Researcher: The target is a DNA repair protein from Enterobacterales, possibly just one domain of it. The binder is a 63-residue minibinder.
Target sequence: MAFPSPARDFVAAPLSIDSLCNIYSPTVYLFRATHSSRLEAIKHGAVLVIDRALTPRDGSIIAAALNGEFQIVRYRTIPRVHLEKLDHPEQRLALTDEEIADNGAGICFGVVTHILNETAPLEQ
Starting binder sequence: SRAEERLRIFLEPLVGAIGEFAPGNVDRIQRVYERYKGQDGKTALAAMLQLRAELVREARARQ

Folding the sequences together gives this model.
């Protein structure tokens, strides 16, 4: 048996965005970002990978129905369940008592797991 | 109602997301959306989520 090379130690499938982001899971959805976020490094038009099977935890970025809109916000549990705008975490977005009763589950579409920015256009 | 209104907020972004996943299926996606968009939000959302699940299974079968 020959000595292992660094390349031979990698027995996993070829690196691909599709497998890294688990895009063939029935609970995973790909969205285009319609707004940017400086603090979270989300460019307009970025691909947001969202998983509906995940339960939000403190600090999760989620897609939520908030103020009549589908928005990307930060989920917080301390001192109580609330949301924050991504670029203005000082601005607490309070939930109604009904929304708090299920820890925000009714307004949450899913948890953002990956953000893919296009930094240079592919057609030049 | 508020619950109905929230479900409707998810619907159009979801239709768009399904189209991004399966651009070759735009006519099928549009037909399902048109069939269910006039029903209550829970039913419409469930139909679109089911369509997405079907498209994923079909895509996995082609791998």
């Amino acid at each position: 048996m020959a000595f292992p090379s660094p390349a031979r130690d990698f027995v996993a499938a070829p690196l691909s965005i599709d497998s890294l982001c688990n895009i063939y899971s029935p609970t995973v959805y790909l969205f285009r970002a319609t707004h940017s976020s400086r603090l979270e490094a989300i460019k307009h038009g970025a691909v947001l990978v969202i998983d509906r099977a995940l339960t939000p935890r403190d600090g999760s970025i989620i897609a939520a129905a908030l103020n009549g809109e589908f928005q990307i916000v930060r989920y917080r549990t301390i001192p109580r369940v609330h949301l924050e705008k991504l670029d203005h975490p000082e601005q607490r977005l309070a939930l109604t008592d009904e929304e708090i009763a299920d820890n925000g589950a009714g307004i949450c579409f899913g948890v953002v797991t990956h953000i893919l920015n296009e930094t240079a256009p592919l057609e030049q | 109602s508020r619950a109905e209104e929230r479900l409707r907020i998810f619907l159009e972004p979801l239709v768009g997301a399904i189209g991004e996943f399966a651009p070759g299926n735009v006519d099928r996606i549009q037909r399902v959306y048109e069939r269910y968009k006039g029903q209550d939000g829970k039913t419409a959302l469930a139909a679109m989520l089911q369509l997405r699940a079907e498209l994923v299974r079909e895509a996995r079968a082609r791998q």
How does the starting design sit?

Modeller: It lays two helices against the target. Along binder helix 1, Arg2 and Arg6 form salt bridges with target Glu99, while Ile9, Phe10, Pro13 and Leu14 cover an apolar surface that includes Ala65, Phe70, Ile107 and Phe109. Further along, Ala17 meets Phe31, Glu20 pairs with Arg32, and Phe21 reaches Tyr24. On binder helix 3, Leu49 and Arg52 lie on Tyr29, and Arg52 also hydrogen-bonds to the backbone of Ile23 and Val28. Val56, Ala59, Arg60 and the tail residue Gln63 gather around Tyr24. All of this, like every effect discussed below, is a model's prediction; no experiment has tested it.

Researcher: Take the first design, Arg52 to Leu on helix 3. Does it bind the target more tightly than the starting design?

Modeller: No, binding is predicted to be far weaker. Arg52 hydrogen-bonds to the backbone of Ile23 and Val28 and rests on Tyr29. The model can't place the Leu52 variant with confidence. A likely reason is that leucine's side chain cannot hydrogen-bond. The starting design stays the current lead.

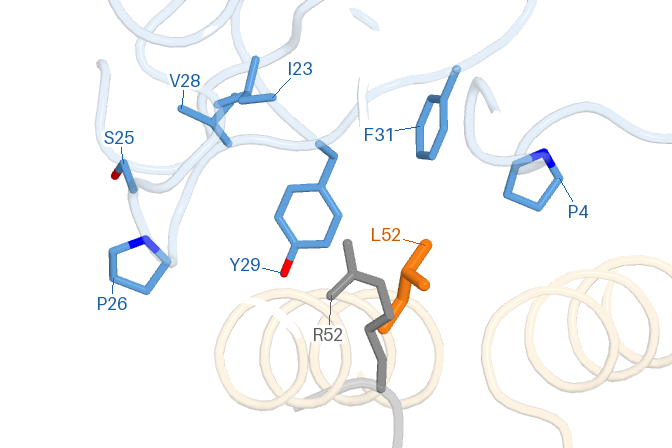
Arg52 to Leu, old side chain gray and new one orange, with target residues including Ile23, Val28 and Tyr29 in blue. Throughout, dashed lines are the polar contacts of just the one model drawn; only those that persist from model to model count as bonds in the text.

Researcher: Next is Phe10 to Arg, in helix 1. Does this variant hold on to the target more tightly?

Modeller: Seemingly not; its predicted grip loosens greatly. Phe10 sits among target Ala65, Phe70, Ile107 and Phe109, and no reliable placement emerges for Arg10. A charged side chain probably suits such apolar surroundings badly. The lead is unchanged.

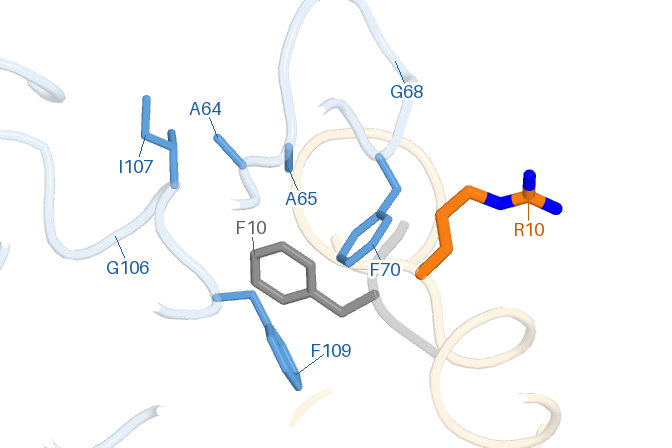
Phe10 to Arg, laid onto the earlier design's pose, with target residues including Ala65, Phe70, Ile107 and Phe109.

Researcher: My supervisor wants the same position checked with an aromatic: is Phe10 to Trp a better binder than the current lead?

Modeller: No, it's predicted to be a much poorer one. Phe10 has the same four neighbours as before, and Trp10 gets no trustworthy pose. Tryptophan is aromatic too, so its extra bulk may be the problem. The starting design still leads.

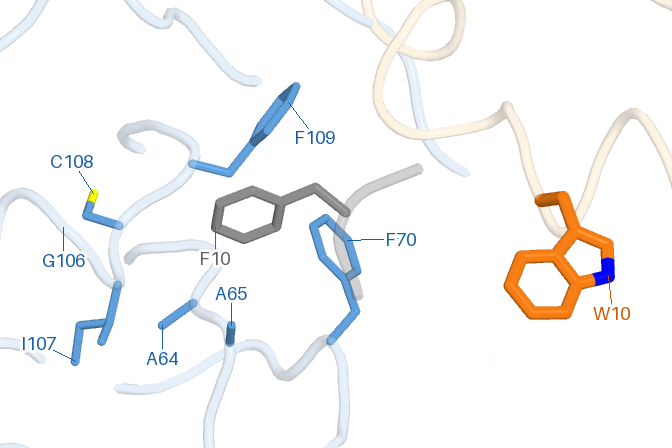
Phe10 to Trp, laid onto the earlier design's pose, with target residues including Ala65, Phe70, Ile107 and Phe109.

Researcher: A colleague thinks Pro13 to Ala, also in helix 1, binds more poorly than the current lead. Is that true?

Modeller: No, it's predicted to bind more strongly. Pro13 touches target Phe31 and Phe70; Ala13 keeps only Phe70. Elsewhere, Leu14 loses Phe109, Phe21 loses Tyr24, and Arg52 loses its hydrogen bond to Ile23's backbone. The contacts therefore don't explain the gain, though alanine generally suits a helix better than proline. Ala13 is carried forward in the new lead.

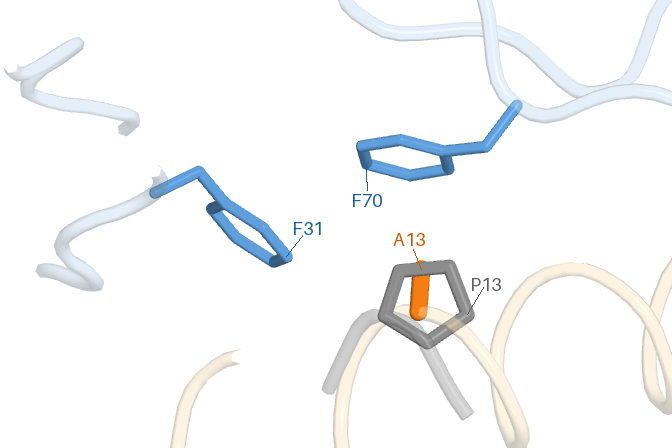
Pro13 to Ala, with target residues Phe31 and Phe70.

Researcher: Back to helix 3, with Arg52 to Glu. Does it bind more tightly than the current lead?

Modeller: No, the prediction is far weaker binding. In the lead, Arg52 hydrogen-bonds to Val28's backbone and lies on Tyr29. Glu52 still lies on Tyr29 but has no hydrogen bond there, and that loss plausibly matters. The Ala13 design remains the lead.

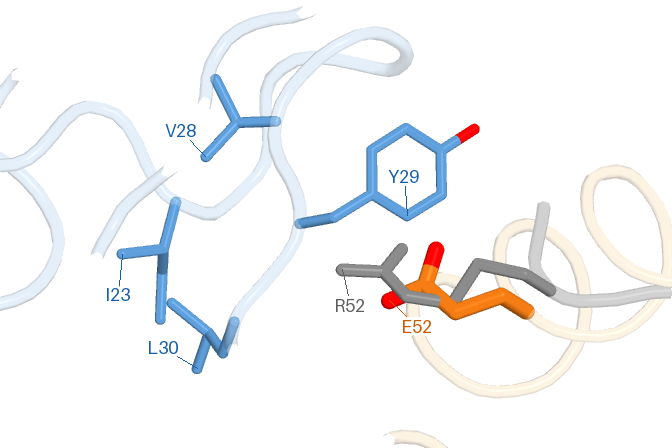
Arg52 to Glu, with target residues Ile23, Val28, Tyr29 and Leu30.

Researcher: And Arg6 to Glu, near the start of helix 1: does that variant grip more tightly?

Modeller: Seemingly not; its grip is predicted to loosen. Arg6 touches Ala65 and Ile107 and forms a salt bridge with target Glu99. Glu6 keeps both neighbours but puts a negative charge near Glu99's own. Losing the salt bridge may account for the drop. The lead stands.

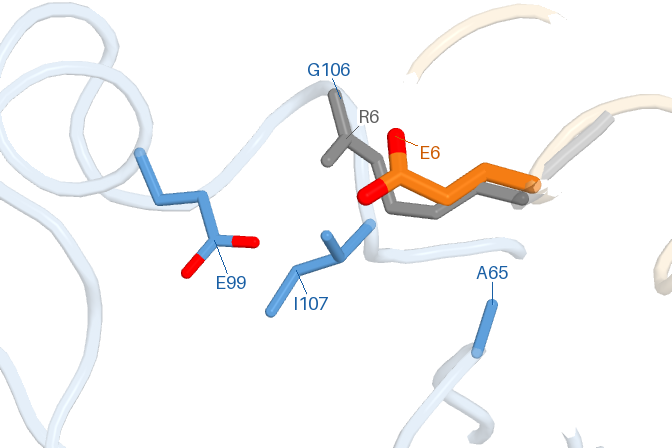
Arg6 to Glu, with target residues Ala65, Glu99, Gly106 and Ile107.

Researcher: I've been asked to check a four-change design: Glu5 to His, Arg52 to Met, Arg60 to Phe and Gln63 to Phe. Is it a better binder than the current lead?

Modeller: No, a far poorer one by prediction. Glu5 makes only slight contact with Gly68. Arg52 has its Val28 hydrogen bond and Tyr29 contact, Arg60 lies against Tyr24, and Gln63 hydrogen-bonds to Tyr24. None of the replacements is placed confidently. Methionine cannot replace Arg52's hydrogen bond, but the four changes can't be separated. The lead is kept.

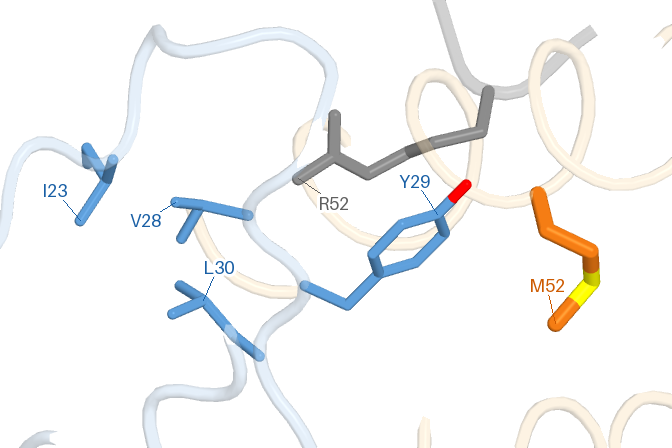
Arg52 to Met, with target residues Ile23, Val28, Tyr29 and Leu30.

Researcher: Ala13 to Val is said to bind more poorly than the current lead. Is that so?

Modeller: Yes, weaker binding is predicted. Ala13 touches Phe70, and Val13 touches both Phe70 and Phe31. Arg2, Arg6 and Val56 also gain contacts, but Glu20 loses Arg32, salt bridge included, and Leu49 loses Tyr29. Those losses may outweigh the gains. Ala13 stays.

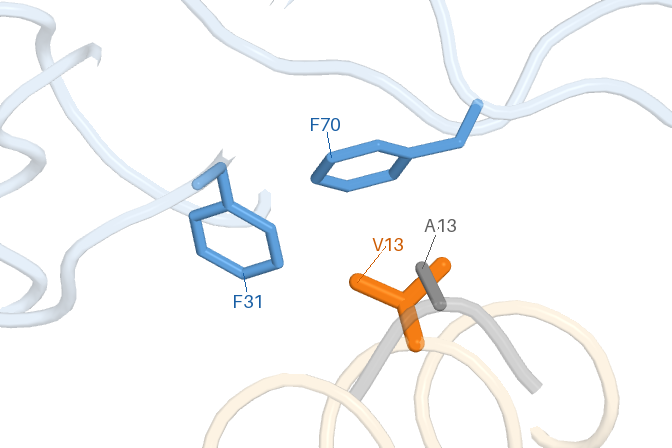
Ala13 to Val, with target residues Phe31 and Phe70.

Researcher: Does Phe10 to Ser bind more tightly than the current lead?

Modeller: No, far weaker binding is predicted. Phe10 packs against Ala65, Phe70, Ile107, Cys108 and Phe109. Ser10 only grazes Ala65, Phe70 and Phe109, though Arg2 gains a contact with Thr96. Serine is probably too small and polar to fill phenylalanine's place. The lead is unchanged.

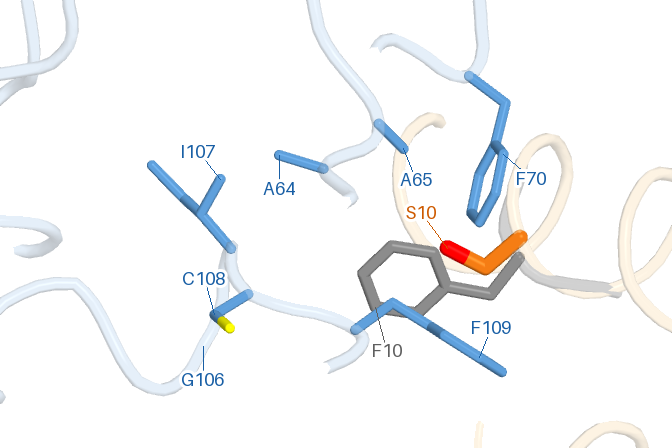
Phe10 to Ser, with target residues including Ala65, Phe70, Ile107, Cys108 and Phe109.

Researcher: What about Arg52 to His? Does it hold the target more tightly?

Modeller: Seemingly yes, and by a large predicted margin. Arg52 hydrogen-bonds to Val28's backbone and touches Tyr29. His52 keeps both and adds Pro26, through packing and a backbone hydrogen bond. Ala59 regains Tyr24, while Glu20 loses some packing on Arg32. The added hydrogen bond is a plausible reason for the gain. His52 joins Ala13 in the new lead.

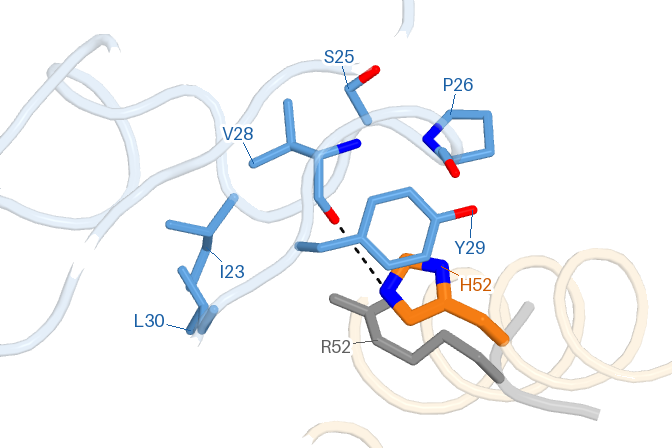
Arg52 to His, with target residues including Pro26, Val28 and Tyr29.

Researcher: Another group to check: Ile9 to Leu, Leu14 to Val, Leu49 to Gln and Arg60 to Gly. Is this a better binder than the current lead?

Modeller: No, it's predicted to be much poorer. Ile9 spans Ala65, Gly68, Glu69 and Phe70; Leu14 meets Tyr29; Leu49 meets Tyr29 and Arg52 of the target; and Arg60 meets Tyr24. No new side chain has a dependable pose. Three of the changes shrink or remove apolar or long side chains, or add polarity, but no single one can be blamed. The lead holds.

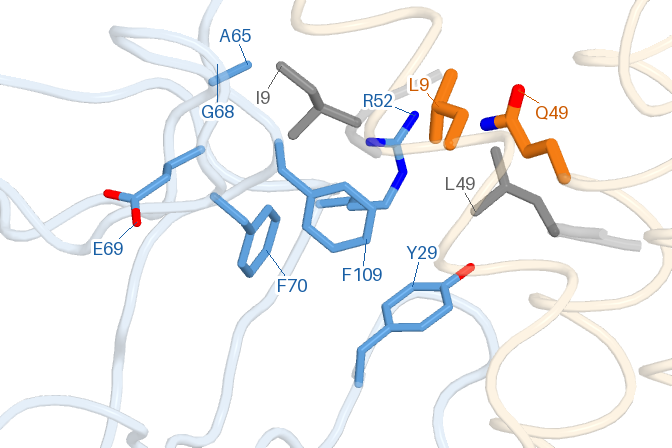
Ile9 to Leu and Leu49 to Gln, laid onto the earlier design's pose, with target residues including Tyr29, Arg52, Ala65 and Phe70.

Researcher: My colleague expects Arg2 to Gln, Leu14 to Tyr, His52 to Phe and Val56 to Thr together to bind more poorly than the current lead. Do you agree?

Modeller: Yes, far more poorly, according to the prediction. Arg2 has its salt bridge with Glu99, Leu14 its contact with Tyr29, His52 its contacts at Pro26, Val28 and Tyr29, and Val56 its place by Tyr24, Ser25 and Pro26. The variant has no confident pose. Phenylalanine cannot make His52's side-chain hydrogen bonds, which may contribute, but the group hides each change's share. The lead stays put.

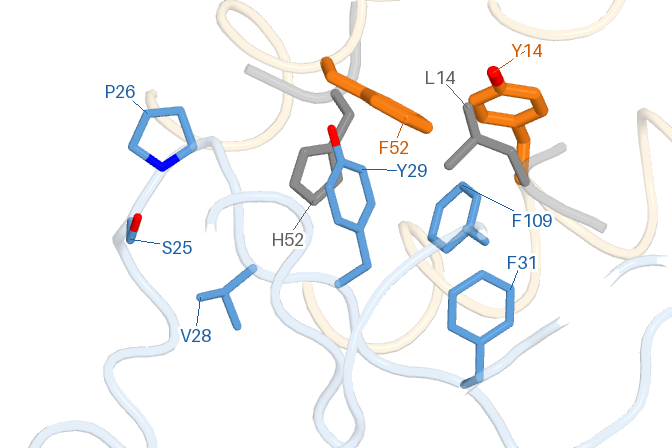
Leu14 to Tyr and His52 to Phe, laid onto the earlier design's pose, with target residues including Pro26, Val28, Tyr29 and Phe109.

Researcher: Now Leu7 to Asn, Ile18 to Leu, Tyr36 to Trp and Leu49 to Met. Does this design bind more tightly than the current lead?

Modeller: Yes, tighter binding is predicted. Positions 7 and 18 in helix 1 and 36 in helix 2 have no steady target contact before or after. Leu49 touches Tyr29 and Arg52 of the target; Met49 keeps Arg52 and exchanges Tyr29 for Phe109. Phe21 gains Leu30 and Phe31, Glu20 regains packing on Arg32, and Phe10 loses Cys108. The new contacts may help, but which change brings the gain is unresolved. All four are carried forward with Ala13 and His52.

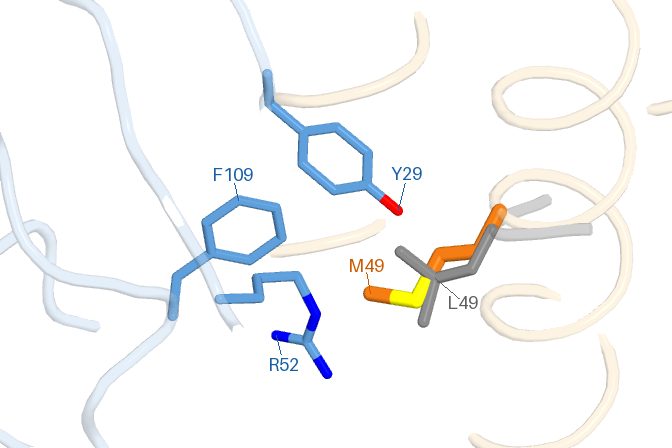
Leu49 to Met, with target residues Tyr29, Arg52 and Phe109.

Researcher: Does combining Arg6 to Thr, Ile9 to Thr, Phe21 to Leu and His52 to Gln give a tighter hold?

Modeller: Seemingly not; the predicted grip loosens. Arg6 touches Ala65, Gly106 and Ile107 and hydrogen-bonds to Gly106's backbone; Thr6 keeps only Ala65. Thr9 retains Ile9's neighbours and adds a hydrogen bond to Gly68's backbone. Leu21 loses Val47, and Gln52 loses Pro26 but keeps Val28 and Tyr29. Glu20's salt bridge with Arg32 goes too. The lost contacts probably outweigh the gains, with no one change singled out. The lead remains.

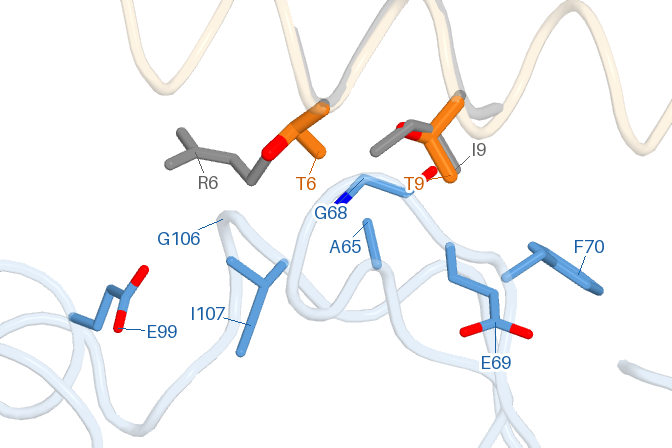
Arg6 to Thr and Ile9 to Thr, with target residues including Ala65, Gly68, Phe70, Glu99 and Gly106.

Researcher: Also on my list to check is Arg2 to Leu. Is it a better binder than the current lead?

Modeller: No, the two are predicted to be on par. Arg2 has a salt bridge with Glu99, whereas Leu2 has no steady target contact; Phe10 picks up Cys108. That salt bridge seems to contribute little here. The lead is kept.

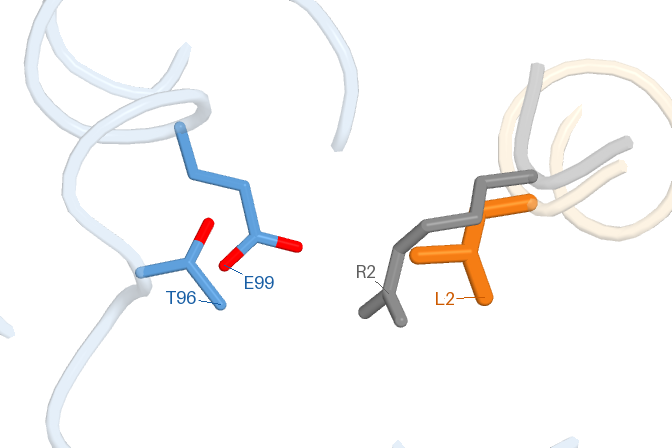
Arg2 to Leu, with target residues Thr96 and Glu99.

Researcher: Is Arg6 to Asp a poorer binder than the current lead, as my colleague believes?

Modeller: No, predicted binding is comparable. Arg6 packs against Ala65, Gly106 and Ile107 and hydrogen-bonds to Gly106's backbone; Asp6 keeps only Ala65. Phe21 loses Phe31, Arg32 and Val47, while Arg2 gains a hydrogen bond to Ala65's backbone and Phe10 gains Cys108. Those gains may offset the losses. In this lead Arg6 has no salt bridge with Glu99 to lose, unlike when Glu6 was tried. The lead does not change.

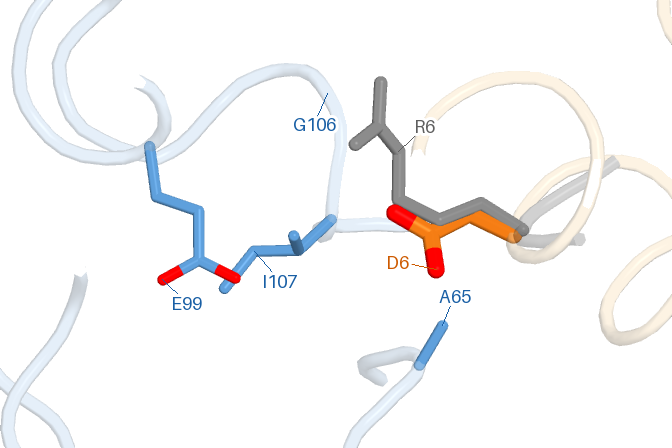
Arg6 to Asp, with target residues Ala65, Glu99, Gly106 and Ile107.

Researcher: Which design is the overall best, then?

Modeller: The one carrying Leu7 to Asn, Pro13 to Ala, Ile18 to Leu, Tyr36 to Trp, Leu49 to Met and Arg52 to His. It is predicted to bind far better than the starting design.
Final binder sequence: SRAEERNRIFLEALVGALGEFAPGNVDRIQRVYERWKGQDGKTALAAMMQLHAELVREARARQ

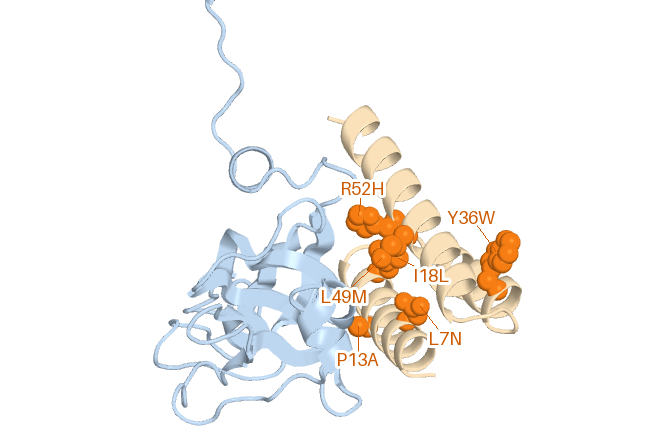
The whole final complex, target pale blue and binder pale orange, with the side chains that differ from the start as orange spheres.

Researcher: What does this target want from a binder?

Modeller: The predictions favor phenylalanine at binder position 10, within the apolar surface of Ala65, Phe70, Ile107 and Phe109. Arginine, tryptophan and serine each do far worse there, so avoid charge, extra bulk or a small polar group.

At position 52, they favor histidine, which hydrogen-bonds to the backbone of Pro26 and Val28 and packs on Tyr29. Arginine is second to it, and leucine and glutamate are far worse than arginine. Methionine, phenylalanine and glutamine appear only in weaker groups, so their own effects are less certain.

Position 13 favors small alanine over both proline and valine, even though both of those touch Phe31 as well.

The edge near Glu99 is more forgiving. Leucine matches arginine at position 2. At position 6, glutamate weakens an earlier lead while aspartate matches a later one, so the effect may depend on the rest of the design.

Methionine at 49 comes with a gain, but in company, so its own worth is open. Around Tyr24, positions 56, 59, 60 and 63 supply contacts, yet none has been changed alone. Keeping them is the cautious choice, not a demonstrated need.